# A helical minibinder against a Bacteroidota nuclear pore complex subunit

The surface covered by this binder was mostly helical, with nonpolar side chains lying among acidic ones and a few loops at the margins. It belongs to a Bacteroidota protein annotated as a nuclear pore complex subunit, and the sequence used may be a single domain. All structures and binding outcomes described here were computed, not measured.

Target sequence: MEGLELNALKISGNSYRPEVDFNPQTGDLIISGRSILENSPKFYDPIMDWFKAYAHRPAEKTRFHIKLDYFNTSSSKSLLNIIEILDEMHQSGKHIEILWYYSDEDMEELGEDYSHMIDIPFSFLKLN

Starting binder, 79 residues: RKSRREMIRQFRRLLLRRLRAMLKQIRERLRRDGGLSPDTRRFIREQFRAFRDFYPYLLRRLRRRIRRLDRRRRRRRRR

The two are predicted to dock like this:
Amino acid sequence: MEGLELNALKISGNSYRPEVDFNPQTGDLIISGRSILENSPKFYDPIMDWFKAYAHRPAEKTRFHIKLDYFNTSSSKSLLNIIEILDEMHQSGKHIEILWYYSDEDMEELGEDYSHMIDIPFSFLKLN
Amino acid sequence: RKSRREMIRQFRRLLLRRLRAMLKQIRERLRRDGGLSPDTRRFIREQFRAFRDFYPYLLRRLRRRIRRLDRRRRRRRRR
Repeated sequence: MEGLELNALKISGNSYRPEVDFNPQTGDLIISGRSILENSPKFYDPIMDWFKAYAHRPAEKTRFHIKLDYFNTSSSKSLLNIIEILDEMHQSGKHIEILWYYSDEDMEELGEDYSHMIDIPFSFLKLN
Repeated sequence: RKSRREMIRQFRRLLLRRLRAMLKQIRERLRRDGGLSPDTRRFIREQFRAFRDFYPYLLRRLRRRIRRLDRRRRRRRRR
């Protein structure tokens, strides 16, 4: 099982798709910006494939930073798919935490709703 | 810690929040486009389709959490 190497995943963001910066060596996985995609599977399916590979050999500590200003319903489904992979890793004993960043009450309440649906510990961080 | 009733309550809150967000997007798109062009109608149809697909997915996750809770309670009753 030695010798498999997972490359970092970096995707530039714009006004409708988020920025992605996943470092598999440090376990700092960051998604930020806005996710208002009409074709969410095209954007998120490669990210899902990356997460499936990462789950085989995760970093010692995984910190998933969710720094989204907004995301639509199709992105919500894709985000829950990602969180499900992380939840399975957490259930198997891996160190997983989610850092949920917010600047308004709507995003804070959304993060709280998500935190109540899974067992992964959430940290809530207010943006200035 | 969380009861079955609390899990169902949080499921409903998330579902309603997504529904409200979808309706807001539709209102904003109608305002931007100034009416119901074929492209605007397609956008609206896709929003409802996305929500229709999201609901059973979210329900499946709720059922999975309830099953985990039930398994934990069964283990505690074995003594």

The binder's first helix lay along target Leu110, Asp113 and Tyr114 and reached the loop carrying Tyr70 and Phe71. Its second helix crossed the target from Thr73 past Leu80 to Glu84, and both helices met target Met117. Each design was made from the best one so far, called the parent, and compared with it.

## The two helices at the centre of the interface

The first edit, L14N, was predicted to be damaging. Binder Leu14 had packed against target Asp113, Tyr114 and Met117, whereas the asparagine design could not be placed on the target with confidence. A polar amide probably made a poor substitute for leucine in this largely nonpolar spot. The starting design remained the parent.

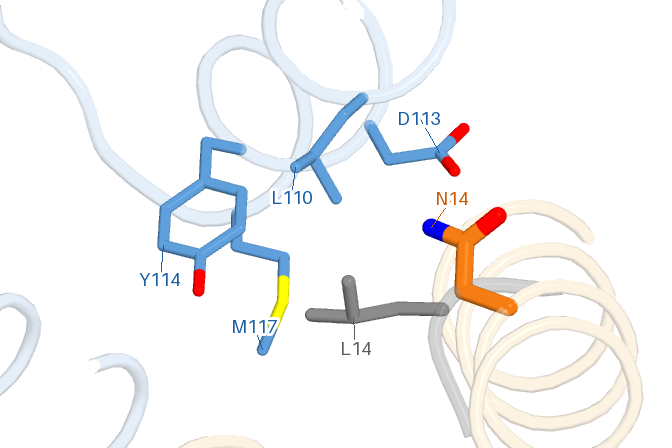
L14N laid onto the parent's pose near target Asp113, Tyr114 and Met117, with the old side chain gray, the new one orange and target residues blue. These views use one predicted model apiece and draw its polar contacts as dashes; some don't hold up in repeat predictions, and the text doesn't count them.

With R61H, the binder was predicted to bind better. Its Arg61 had rested on target Leu80 and formed a salt bridge with Glu84. Histidine kept the Leu80 contact, hydrogen bonded to Glu84, and also engaged Met117 through packing and a backbone hydrogen bond. The compact ring seemed to suit a site that mixes polar and nonpolar groups, even though binder Tyr57 loosened its hold on target Leu80 and Asn81. This design became the parent.

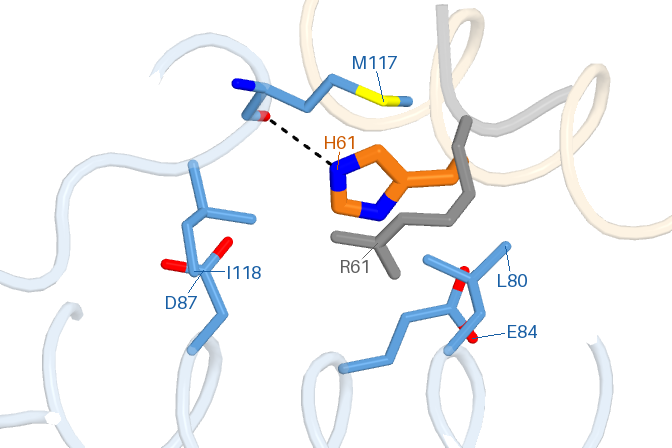
R61H with target Leu80, Glu84 and Met117.

The predicted effect of R18V was strongly positive. Binder Arg18 had hydrogen bonded to target Thr73, Ser76 and the Phe71 backbone, while valine simply packed against Thr73 and Ser76. Elsewhere, binder Lys24 gained a salt bridge to target Asp106, and binder Tyr57 recovered its lost contacts. A small side chain may have let the helices settle more closely, which would outweigh the missing hydrogen bonds. The edit was carried forward.

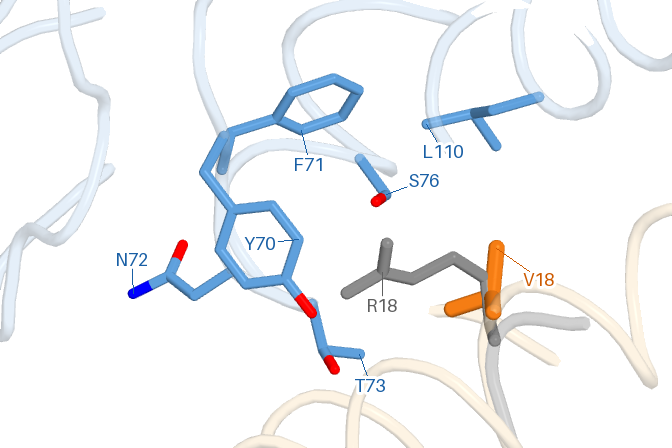
R18V with target Phe71, Thr73 and Ser76.

## The acidic patch and the flanks of the second helix

R17H was predicted to weaken binding. Binder Arg17 had lain across target Glu109, Leu110 and Asp113, forming salt bridges with the acids. Histidine still packed on Glu109 and Leu110 and found the Asp106 backbone, but it lost the salt bridges and all contact with Asp113. In this parent, apparently, nothing made up for that loss, and the arginine stayed.

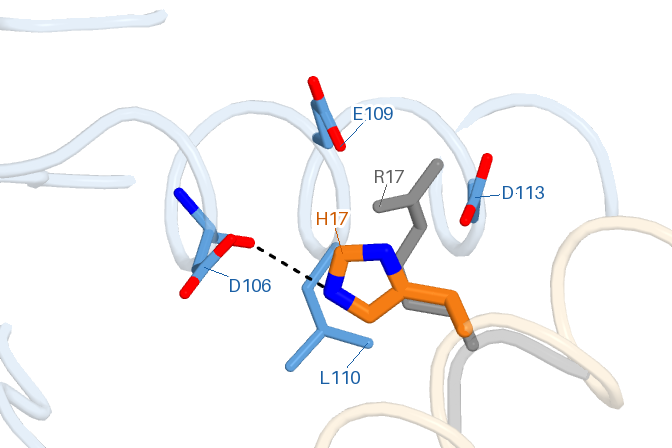
R17H with target Asp106, Glu109, Leu110 and Asp113.

A50Y had a negative predicted effect. Like the binder's Ala50 before it, tyrosine packed against target Thr73 and Ser74, and it added a hydrogen bond to the Glu38 backbone. The contacts alone did not explain the result, though the ring may have been too bulky for so close an approach. Alanine was retained.

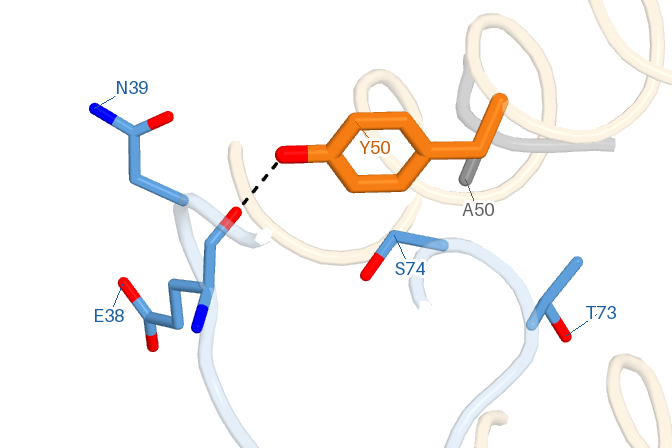
A50Y with target Glu38, Thr73 and Ser74.

The design carrying R65T was predicted to bind far worse and was dropped. Binder Arg65 had packed on target Met117 and hydrogen bonded to the backbone of His116 and Met117; threonine made no lasting contact. Backbone carbonyls at the end of a helix are good partners for arginine, and threonine was presumably too short to reach them.

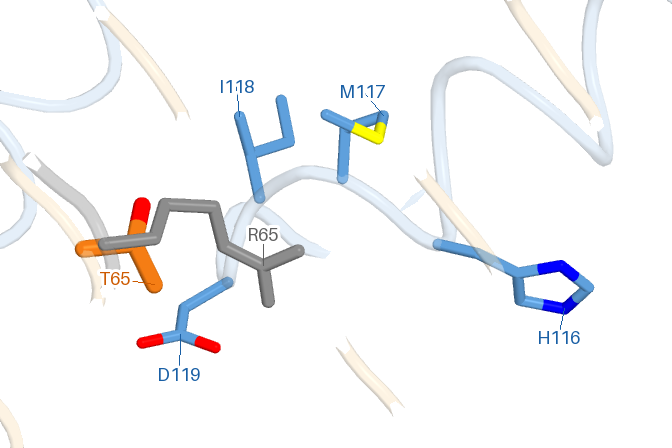
R65T with target His116, Met117, Ile118 and Asp119.

## The Tyr70 loop

Together, F11I and Q25H were predicted to be severely damaging. Binder Phe11 had only grazed target Met117, and isoleucine packed against it. Binder Gln25 had packed on target Tyr70 and Asn72 and hydrogen bonded to the Phe71 backbone, whereas histidine engaged only Tyr70, by packing and a hydrogen bond. Binder Val18 also lost its contact with target Ser76. Neither edit was tested alone, so the blame could not be assigned, and neither was kept.

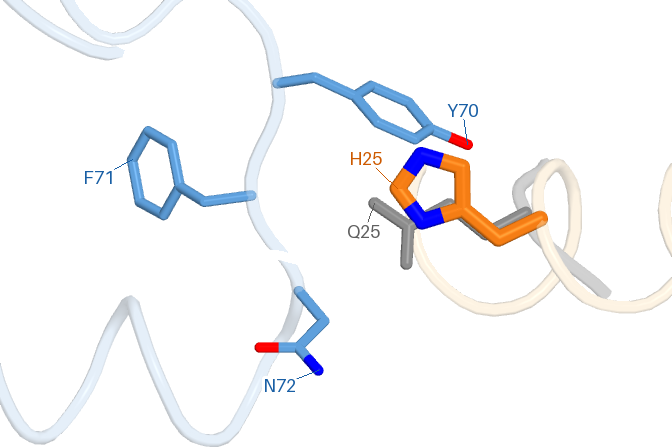
Q25H with target Tyr70, Phe71 and Asn72.

The pair A21R and Q25D was predicted to be advantageous. Binder Ala21 had made no steady contact, but arginine packed on target Leu110 and hydrogen bonded to the Phe71 backbone. Binder Asp25 gave up the glutamine's contacts, including that backbone bond, for a hydrogen bond to target Tyr70. The job of holding Phe71 thus passed from one binder position to another, which may be why the edits worked as a pair. Both entered the parent.

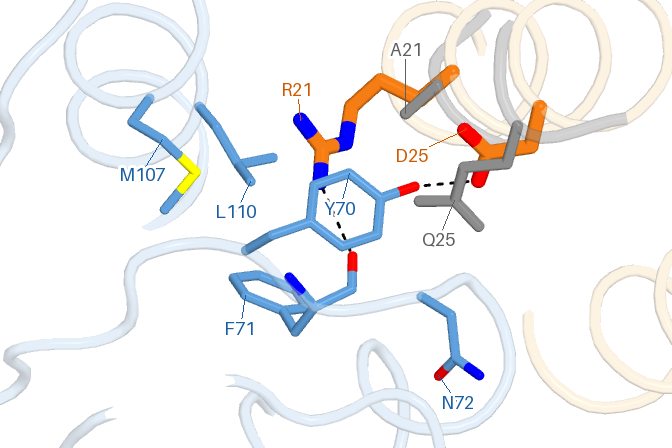
A21R and Q25D with target Tyr70, Phe71 and Leu110.

## Around Asp113 and Met117

Made again on this parent, R17H was predicted to be tolerated, with no real change. The binder again lost the salt bridges from Arg17, but histidine now hydrogen bonded to target Asp106 and Asp113 while packing on Glu109 and Leu110. Binder Arg21 also took over the Asp106 salt bridge from binder Lys24. The retained link to Asp113 and the new arginine nearby may explain why the same edit cost less here. With nothing gained, the parent stood.

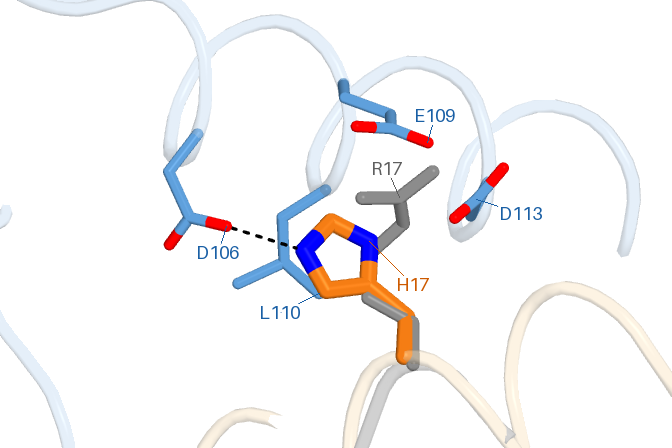
R17H with target Asp106, Glu109, Leu110 and Asp113.

L58W was predicted to be neutral and was not adopted. Binder Leu58 had only brushed target Leu80 and Met117, and tryptophan, for all its size, merely brushed Leu80. Binder Phe11 and Phe54 gained packing on target Met117 and Leu80 respectively, while binder Arg65 lost some of its contacts. These shifts appeared to cancel.

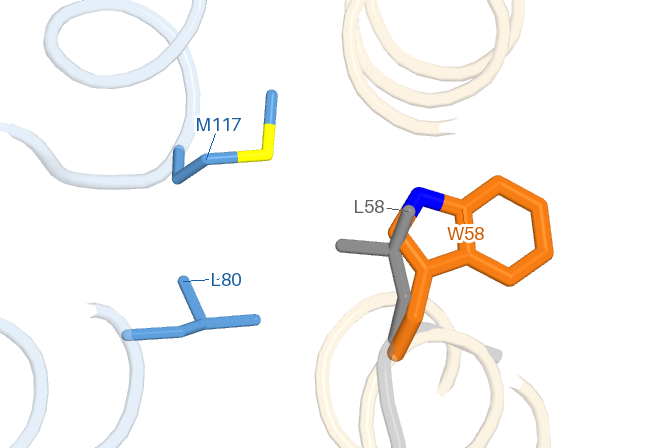
L58W with target Leu80 and Met117.

Combining Q10V and R17F gave a design predicted to bind much worse. Binder Val10 extended the glutamine's packing on target His116 to Asp113 and Met117. Binder Phe17 packed on target Asp106 and Leu110 but lost the arginine's salt bridges to Glu109 and Asp113, and binder Arg21 slipped off Leu110. A ring with neither charge nor hydrogen bond donors plausibly fitted badly among these acids, although the valine may have contributed. Both edits were discarded.

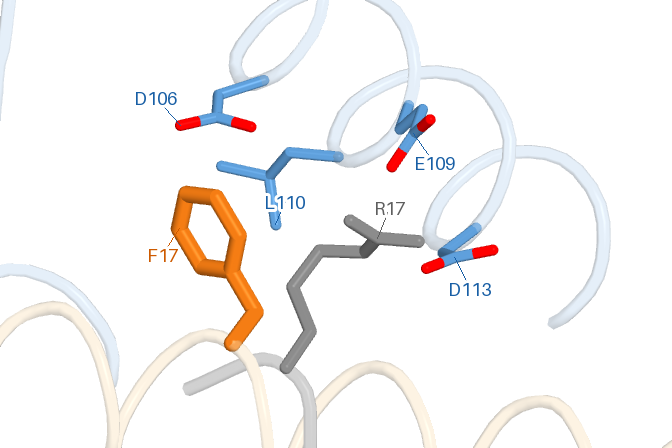
R17F with target Asp106, Glu109, Leu110 and Asp113.

For R17H with Q47E, the prediction was essentially unchanged. Binder His17 again replaced the salt bridges with hydrogen bonds to target Asp106 and Asp113, and binder Arg21 again paired with Asp106. Binder Gln47 had scarcely met target Thr73, while glutamate hydrogen bonded to it. Since R17H alone had been neutral on this parent, that extra bond seemed to add little, and the parent was kept.

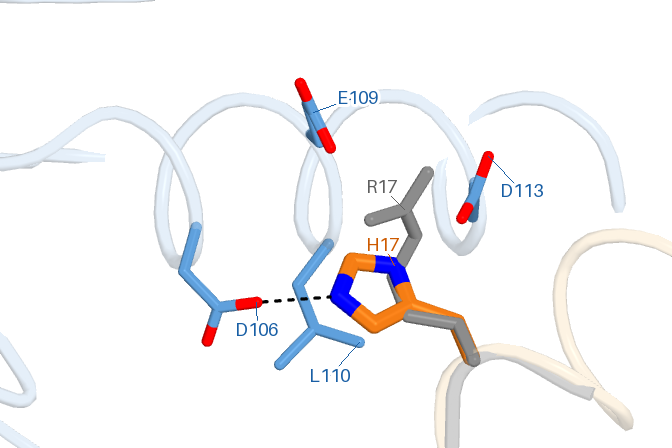
R17H, in the design also carrying Q47E, with target Asp106, Glu109, Leu110 and Asp113.

## The edges of the site

E46L was predicted to make little difference. Binder Glu46 had sat near the like charge of target Glu38, and leucine replaced that pairing with a packing contact. Any repulsion had apparently been mild, and the edit was not taken up.

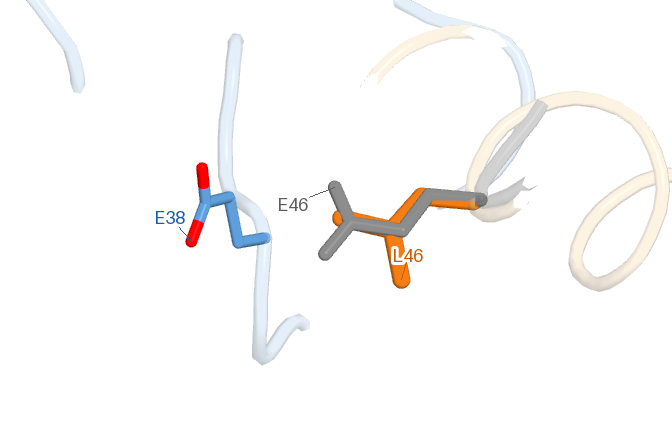
E46L with target Glu38.

Reversing the charge with E46R was likewise predicted to be neutral. The binder's new arginine packed against target Glu38 and formed a salt bridge with it, and binder Arg68 gained a hydrogen bond to target Gln91. Acidic, nonpolar and basic residues all fared alike at binder position 46, perhaps because water screens the charges there. Glutamate remained.

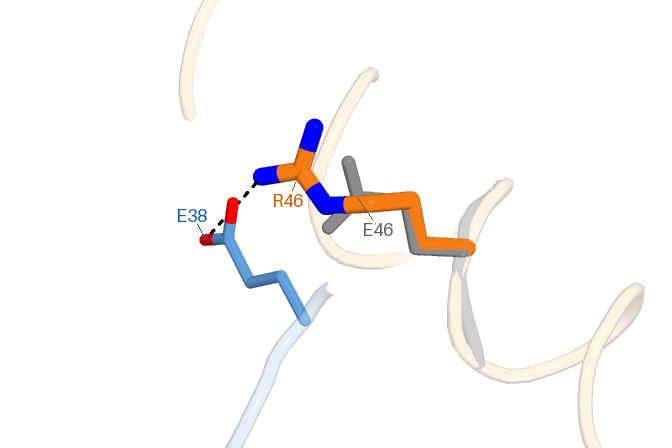
E46R with target Glu38.

The predicted effect of R21D was negative. The binder lost Arg21's packing on target Leu110 and its hydrogen bond to the Phe71 backbone, and aspartate formed nothing steady in return. Short and negatively charged, it could not stand in as a donor to the backbone. This suggested that the arginine mattered in the presence of binder Asp25, and it stayed.

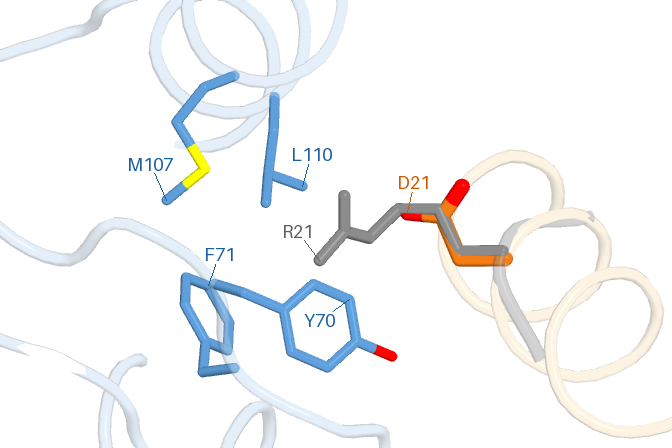
R21D with target Tyr70, Phe71, Met107 and Leu110.

R68I was predicted to be tolerated, without benefit. In the parent, binder Arg68 had only skimmed target Asp87 and Gln91, and isoleucine had no stable partner. Binder Arg65 lost its bond to the target's His116 backbone at no evident cost. Position 68 seemed peripheral, and the parent was left as it was.

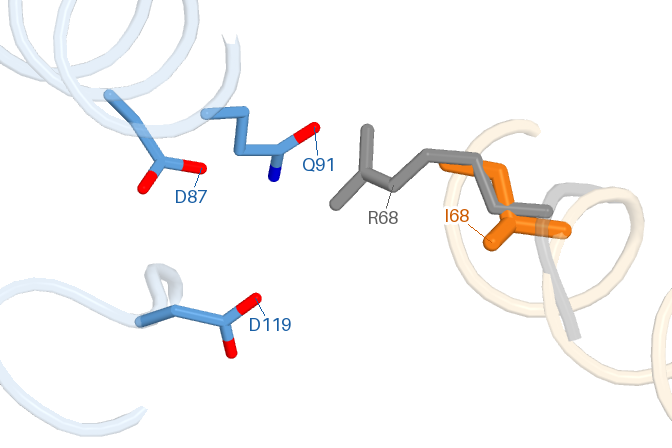
R68I with target Asp87, Gln91 and Asp119.

## What the target asks of a binder

The best design carried R18V, A21R, Q25D and R61H. It had a confidently modelled interface and was predicted to bind far better than the start.

Final sequence: RKSRREMIRQFRRLLLRVLRRMLKDIRERLRRDGGLSPDTRRFIREQFRAFRDFYPYLLRHLRRRIRRLDRRRRRRRRR

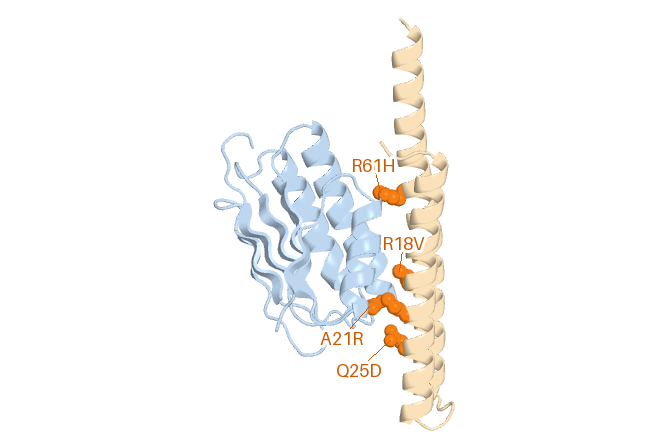
The final complex, with the target pale blue, the binder pale orange and side chains that differ from the start as orange spheres.

On the binder's first helix, the predictions favored leucine at 14 against target Tyr114 and Met117, and a small nonpolar residue at 18 beside target Ser76. They favored arginine at 21, reaching the target's Phe71 backbone, paired with aspartate at 25 next to target Tyr70. Binder position 17 did well with arginine facing target Glu109 and Asp113; histidine matched it only once binder Arg21 and Asp25 were present.

On the second helix, they favored alanine at 50, histidine at 61 between target Glu84 and Met117, and arginine at 65 to reach the backbone around target Met117. Binder Phe54 and Tyr57 covered the target helix around Lys77 but were never varied. Edits at binder positions 46, 47, 58 and 68 changed little.

The predictions argued against a polar amide at binder position 14, a large ring at 50, a short side chain at 65, an acid at 21 and, less certainly, phenylalanine at 17. They favored side chains whose size and hydrogen bonding fitted the centre of the site over added contacts at its rim.